# Shaping a nanobody against an anti-sigma factor antagonist

Our starting design is a 119-residue nanobody that lies across a helix and a neighbouring strand of its target, an anti-sigma factor antagonist from Streptosporangiaceae. All structures and binding outcomes here are computed predictions, not laboratory measurements.

Target sequence: MDEFTVDLDRHGDIVVIRLHGELDLRTAPTLRDCLAVALSQLDAPIVVVDASRLTFCDSSGVSVLLSGYGLAKAAGGHLALSCVGGRLTRVLEVTGLISHFQIFPTTHEALAELR

Starting nanobody: EVQLLESGGGLVQPGGSLRLSCAASGRIGSYYSMAWFRQAPGKERELVSEIGVLGDINYADSVKGRFTISRDNSKNTLYLQMNSLKPEDTAVYYCNAGMFVGTRWRQYWGQGTLVTVSS

Numbering runs sequentially along each chain, not by an antibody scheme.

In the binder's CDR3, T103 and W105 pair backbone to backbone with target strand residues L8 and V6. Binder F100 and W105 lay their rings across both strand and helix, and Q107 hydrogen-bonds to target T30.

CDR1 and CDR2 follow the helix. Binder Y31, V53 and L54 together cover target A36, V37 and S40. Binder S33 and the V53 backbone hydrogen-bond to target D33, while binder E50 and D56 form salt bridges with target R32. This design is our first baseline, the best so far against which each variant is judged.

## 1. Positions 54 and 107

Are L to M at position 54 and Q to F at position 107 predicted to make the binder stickier?

Result: No, it is predicted to be far less sticky, and the baseline stays. M54 rests on target A36 as leucine does, but F107 replaces the hydrogen bond to target T30 with plain packing. Binder S33 also loses its bond to target D33, and F100 leaves target V6. We cannot divide the cost between the edits.

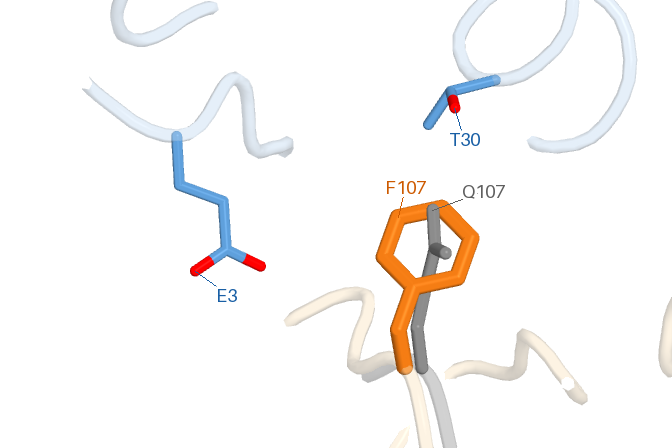
Q to F at position 107 beside target E3 and T30, with the old side chain gray, the new one orange and target residues blue. Each close-up shows one of several predicted models, with close polar atoms joined by dashes; some don't hold up in repeat predictions, and the text doesn't count them.

## 2. Position 107

Would the variant with Q to L at position 107 be expected to bind less well than the baseline?

Result: Yes, less well in the prediction, so Q107 stays. Leucine's side chain cannot hydrogen-bond to target T30 and finds no other lasting contact. This end of CDR3 appears to prefer a polar group.

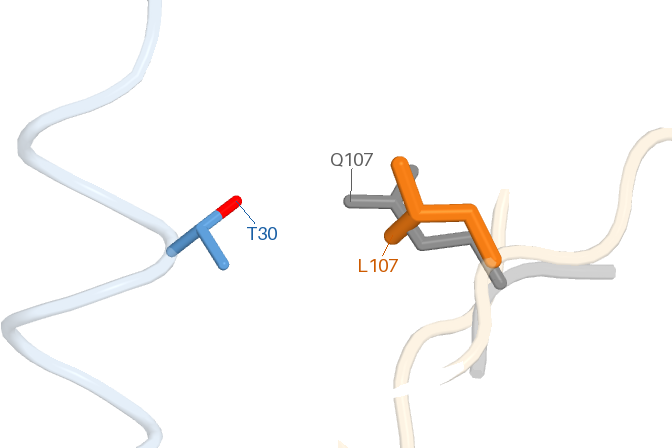
Q to L at position 107, with target T30.

## 3. Position 50

Would E to N at position 50 be worth keeping for predicted binding?

Result: Not especially; computed binding barely changes, and E50 stays. This CDR2 edit removes both salt bridges to target R32, including the one from binder D56. It also removes a negative charge near target D33, and binder W105 gains a backbone hydrogen bond to target T5. The losses and gains may cancel.

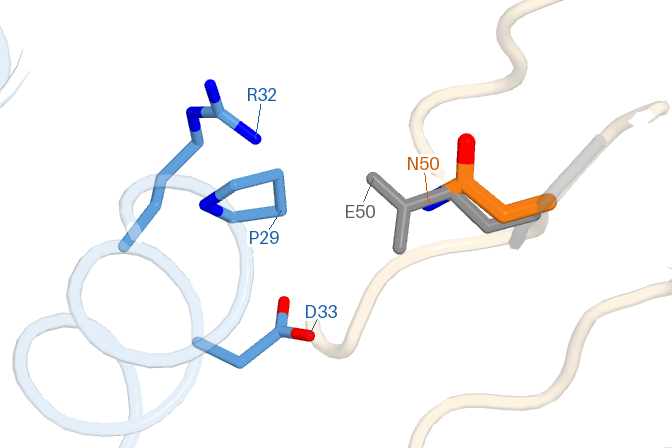
E to N at position 50, with target P29, R32 and D33.

## 4. Positions 100 and 105

Are F to M at position 100 and W to E at position 105 expected to make the binder stickier?

Result: No, predicted binding falls sharply, and neither edit is kept. The baseline's two rings cover a largely nonpolar patch that includes target V6, L8 and C34. Without them, the binder cannot be placed reliably. A flexible methionine and a charged glutamate probably make a poor cover for that surface.

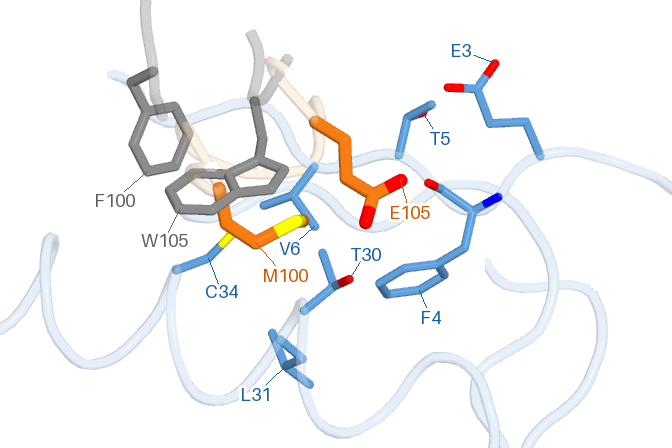
F to M at position 100 and W to E at position 105, laid onto the baseline pose near target V6, T30 and C34.

## 5. Positions 31 and 107

Would Y to K at position 31 with Q to K at position 107 weaken modelled binding?

Result: No, this variant is predicted to bind better and becomes the baseline. In CDR1, K31 lies against target V37 and S40 as tyrosine does. K107 keeps the hydrogen bond to target T30 and adds packing there. Positive charges may suit this acidic target, though neither edit is tested alone.

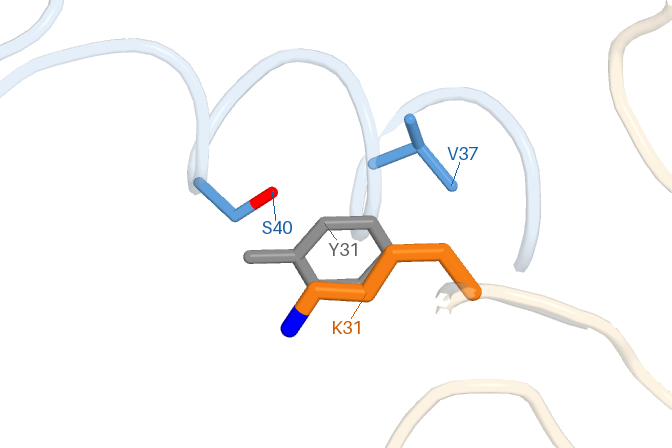
Y to K at position 31, with target V37 and S40.

## 6. Position 56

If we adopt D to E at position 56, does the prediction favor keeping it?

Result: Yes, computed binding improves, and E56 joins the baseline. This CDR2 residue retains its salt bridge to target R32 and now also packs against it, despite sitting near the like charge of target D33. Since the charge is unchanged, the extra length is the likely benefit.

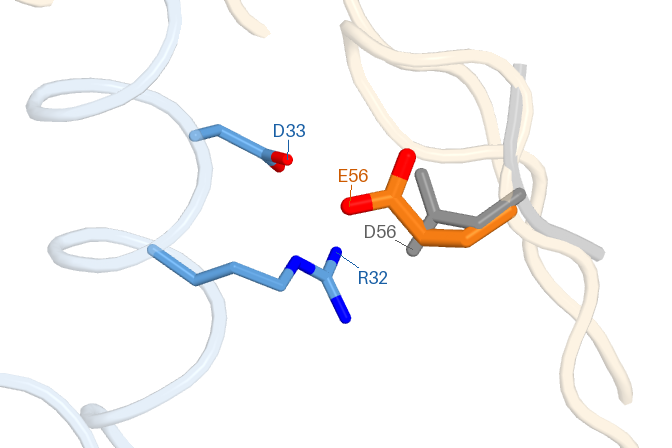
D to E at position 56, with target R32 and D33.

## 7. Position 31

Is K to L at position 31 predicted to make the binder stickier?

Result: No, predicted binding is about unchanged, and K31 stays. Leucine keeps the contact with target V37 but gives up S40. A positive charge at binder position 31 therefore seems unnecessary.

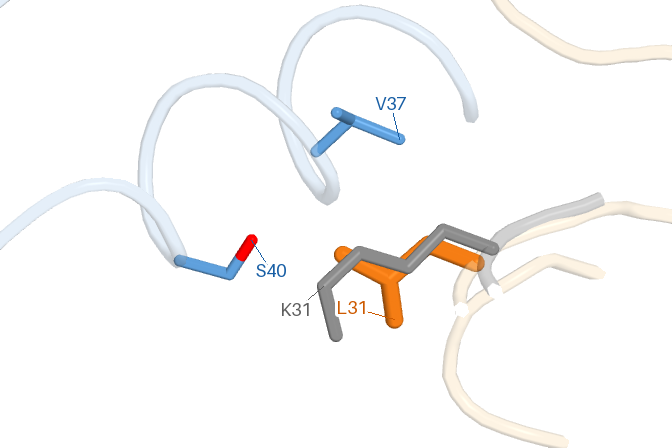
K to L at position 31, with target V37 and S40.

## 8. Positions 54 and 58

Would the variant with L to T at position 54 and N to T at position 58 be expected to bind less well?

Result: Yes, modelled binding weakens, and the baseline holds. T54 only grazes target A36, and T58 loses asparagine's faint contact with target R32. Binder S33 also loses its bond to target D33, and E56 its packing on target R32. Together the edits may loosen the fit along the helix.

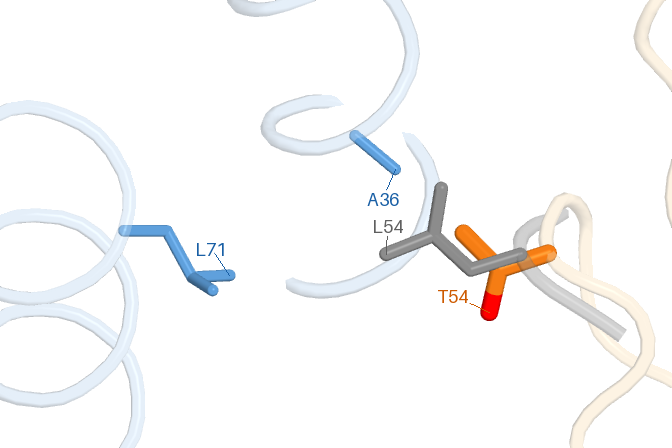
L to T at position 54, with target A36 and L71.

## 9. Positions 56 and 100

Would E to N at position 56 and F to L at position 100 be worth keeping for predicted binding?

Result: No, computed binding declines steeply, so both are dropped. Neutral N56 cannot form the salt bridge to target R32. Where F100 spans target V6, L8, C34 and V37, the smaller leucine reaches only L8. Either loss could contribute.

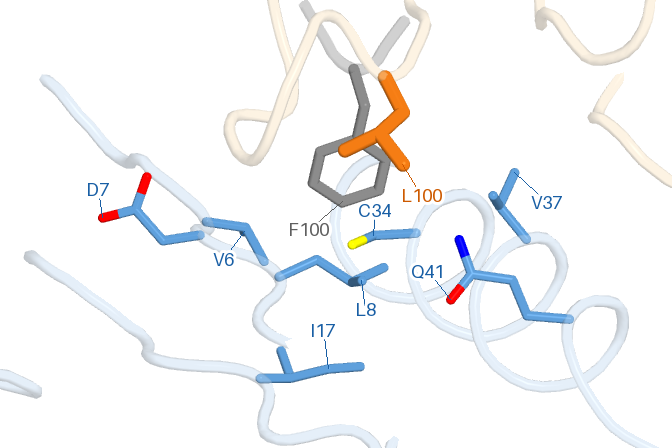
F to L at position 100, with target residues including V6, L8, C34 and V37.

## 10. Positions 29, 33 and 54

Are G to P at position 29, S to A at position 33 and L to A at position 54 expected to make the binder stickier?

Result: Yes, it is predicted to be stickier, and all three enter the baseline. Binder A33 trades a hydrogen bond for packing on target D33, while A54 only brushes target A36. Binder W105 gains a backbone hydrogen bond to target T5. P29 has no consistent target contact but may stiffen CDR1. These contacts do not clearly explain the gain.

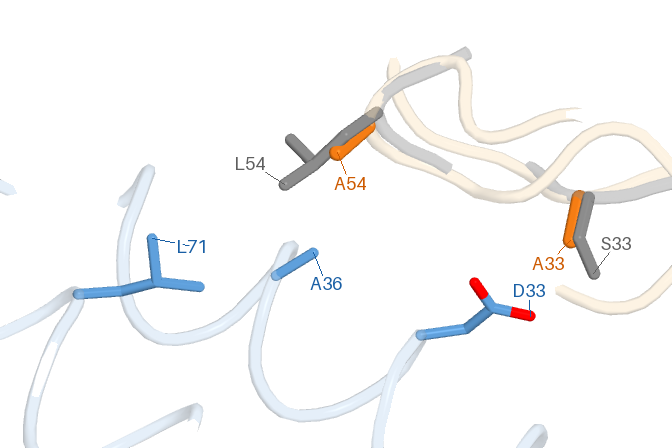
S to A at position 33 and L to A at position 54, with target D33, A36 and L71.

## 11. Positions 52 and 107

Would G to R at position 52 with K to R at position 107 weaken modelled binding?

Result: No, the variant is predicted to bind about as well, and the baseline stays. In CDR2, R52 gains a salt bridge to target D33 and a hydrogen bond to the backbone of target P29. However, R107 lacks the salt bridge that K107 now makes with target D2, and binder E50 loses its bridge to target R32. The exchange appears roughly even.

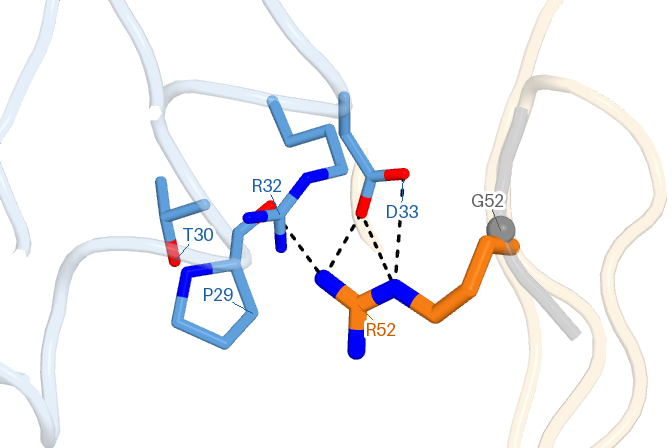
G to R at position 52, with target P29, T30, R32 and D33.

## 12. Positions 56 and 103

If we adopt E to M at position 56 and T to A at position 103, does the prediction favor keeping them?

Result: Not especially; computed binding barely moves, and neither is kept. A103 preserves the hydrogen bond to target L8, which needs only the backbone. M56 loses the salt bridge to target R32 but also takes a like charge away from target D33. That bridge seems dispensable here.

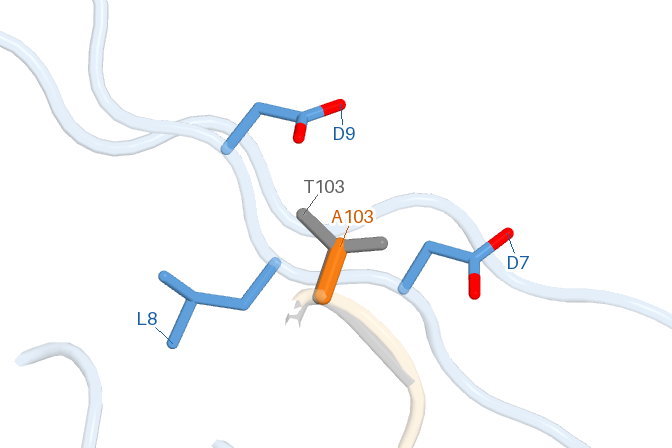
T to A at position 103, with target D7, L8 and D9.

## 13. Positions 53, 58 and 103

Are V to H at position 53, N to V at position 58 and T to W at position 103 predicted to make the binder stickier?

Result: No, it is predicted to be much less sticky, and the baseline stands. The pose shifts: W103 loses the backbone pairing with target L8 and occupies the patch normally covered by binder F100 and W105. H53 leaves the helix for target D9 and R10, and V58 has no regular partner. The added ring may compete with the existing ones.

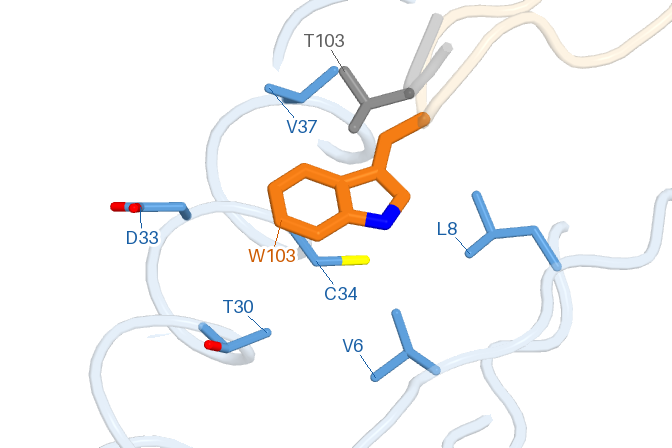
T to W at position 103, with the old binder laid onto the new pose near target V6, L8, C34 and V37.

## 14. Positions 33 and 100

Would the variant with A to L at position 33 and F to Y at position 100 be expected to bind less well?

Result: Yes, far less well in the prediction, so neither edit stays. L33 extends to target V37, while Y100 hydrogen-bonds to the backbone of target C34 but leaves V6. Binder V53 loses its hold on target D33, and E56 its bridge to target R32. The added bulk may push CDR2 out of place.

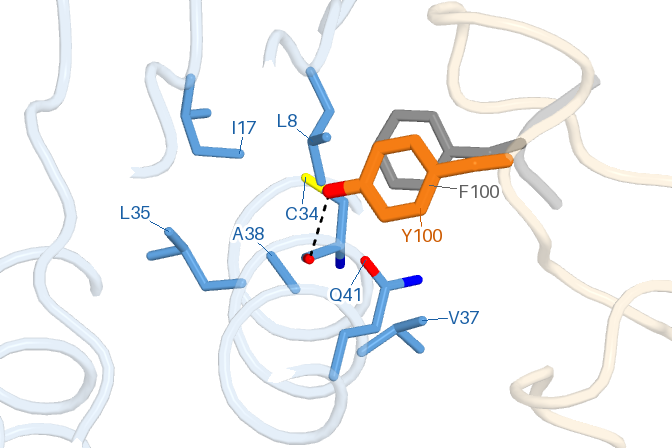
F to Y at position 100, with target residues including L8, C34, V37 and A38.

## 15. Positions 52 and 103

Would G to L at position 52 and T to V at position 103 be worth keeping for predicted binding?

Result: No, computed binding declines greatly, and both are dropped. V103 keeps the backbone pairing with target L8. L52 only skims target D33, while binder V53 loses its backbone bond there and E56 its bridge to target R32. Unlike arginine, leucine at 52 may add bulk with no polar contact to compensate, though its effect is not isolated.

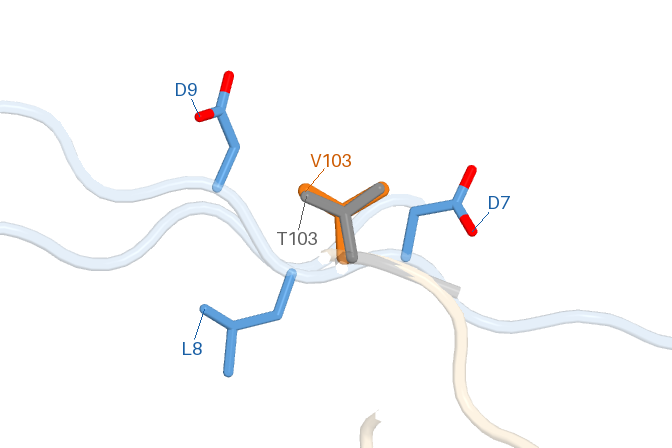
T to V at position 103, with target D7, L8 and D9.

## 16. Positions 52 and 103

Are G to K at position 52 and T to P at position 103 expected to make the binder stickier?

Result: No, predicted binding is far weaker, and the baseline holds. No dependable pose emerges, so we can only infer why. Proline lacks a backbone NH and restricts the chain, which could break the pairing between binder position 103 and target L8. The effect of K52, near target R32 and D33, is unknown.

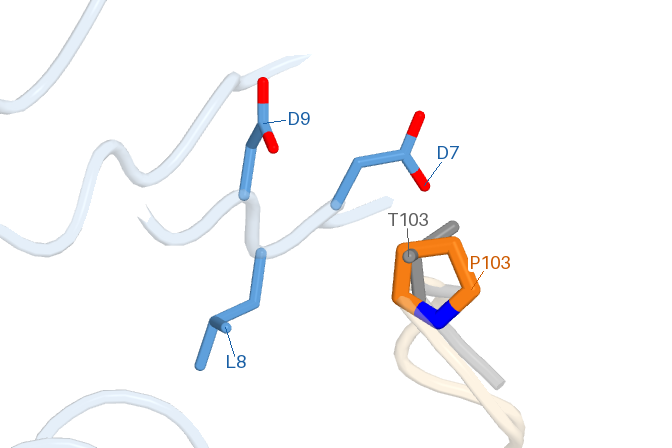
T to P at position 103, with target D7, L8 and D9.

## 17. Positions 31 and 100

Would K to E at position 31 with F to H at position 100 weaken modelled binding?

Result: Yes, predicted binding drops heavily, and neither edit is kept. The variant's placement is uncertain. Baseline K31 only brushes target V37 and S40, whereas F100 is central, so a polar histidine on the nonpolar patch is a plausible cause. Extra negative charge at binder position 31 may also hurt.

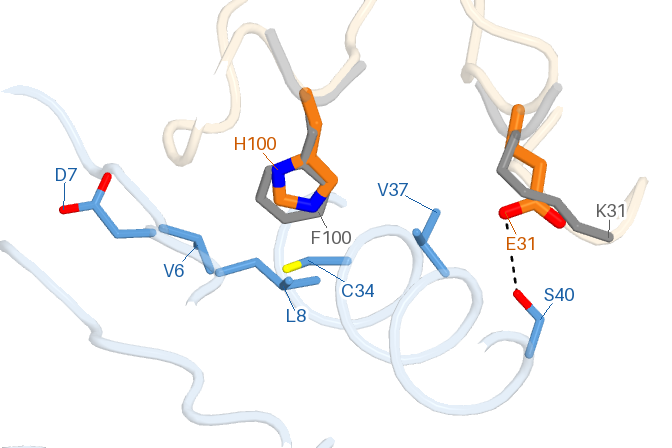
F to H at position 100 and K to E at position 31, with target residues including L8, C34, V37 and S40.

## 18. Positions 33, 54 and 100

Would A to D at position 33, A to G at position 54 and F to Q at position 100 be worth keeping for predicted binding?

Result: No, computed binding declines sharply, and the baseline stays. There is no trustworthy pose to inspect. In the baseline arrangement, the new aspartate would face the target's own D33, G54 could make CDR2 more flexible, and Q100 would put an amide against target V6 and L8. Any of these could contribute.

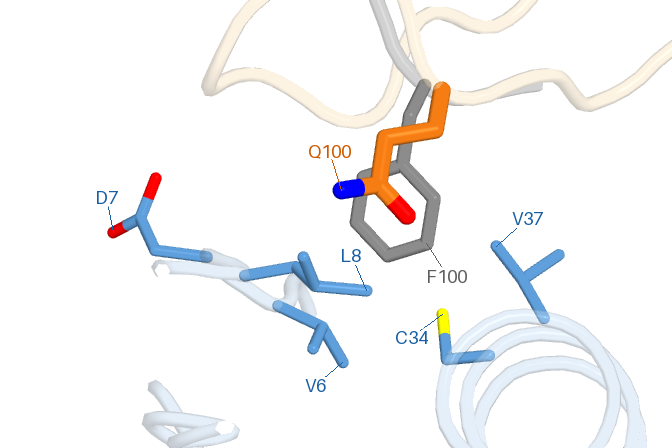
F to Q at position 100, laid onto the baseline pose near target V6, L8, C34 and V37.

## The best design and what the target favors

The best design is variant 10, predicted to bind far better than the start. It carries G to P at position 29, Y to K at 31, S to A at 33, L to A at 54, D to E at 56 and Q to K at 107.

Final nanobody: EVQLLESGGGLVQPGGSLRLSCAASGRIPSKYAMAWFRQAPGKERELVSEIGVAGEINYADSVKGRFTISRDNSKNTLYLQMNSLKPEDTAVYYCNAGMFVGTRWRKYWGQGTLVTVSS

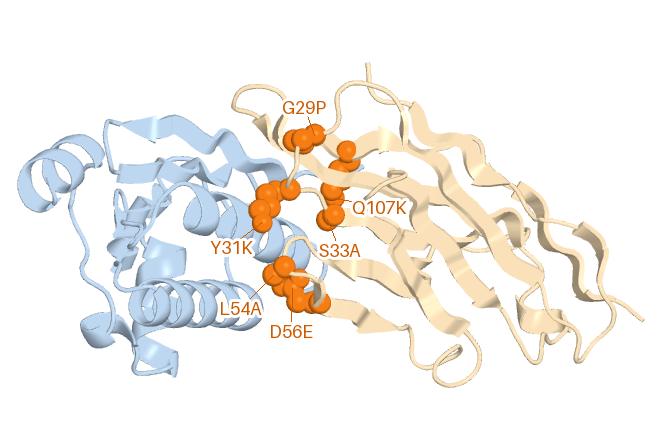
The final complex, with the target pale blue, the binder pale orange and side chains that differ from the start as orange spheres.

The interface is modelled with confidence, and CDR3 carries much of it. The predictions favor aromatic F100 and W105 over target V6, L8, C34 and V37, with the backbones of binder positions 103 and 105 paired to the strand. At the rim, binder R104 and K107 form salt bridges with target D7 and D2, and position 107 fares better polar than hydrophobic.

Along the helix, the predictions favor keeping binder V53 and its backbone bond to target D33. Alanines at binder positions 33 and 54 are favored as a set with P29. Glutamate outperforms aspartate at 56, although the bridges to target R32 appear negotiable, and position 31 accepts lysine or leucine.

The predictions disfavor every variant that replaces F100, as well as those with proline or tryptophan at 103, leucine or lysine at 52, or leucine or aspartate at binder position 33. Those warnings all come from combined edits, but they suggest preserving the aromatic core and backbone pairing while tuning the residues around them.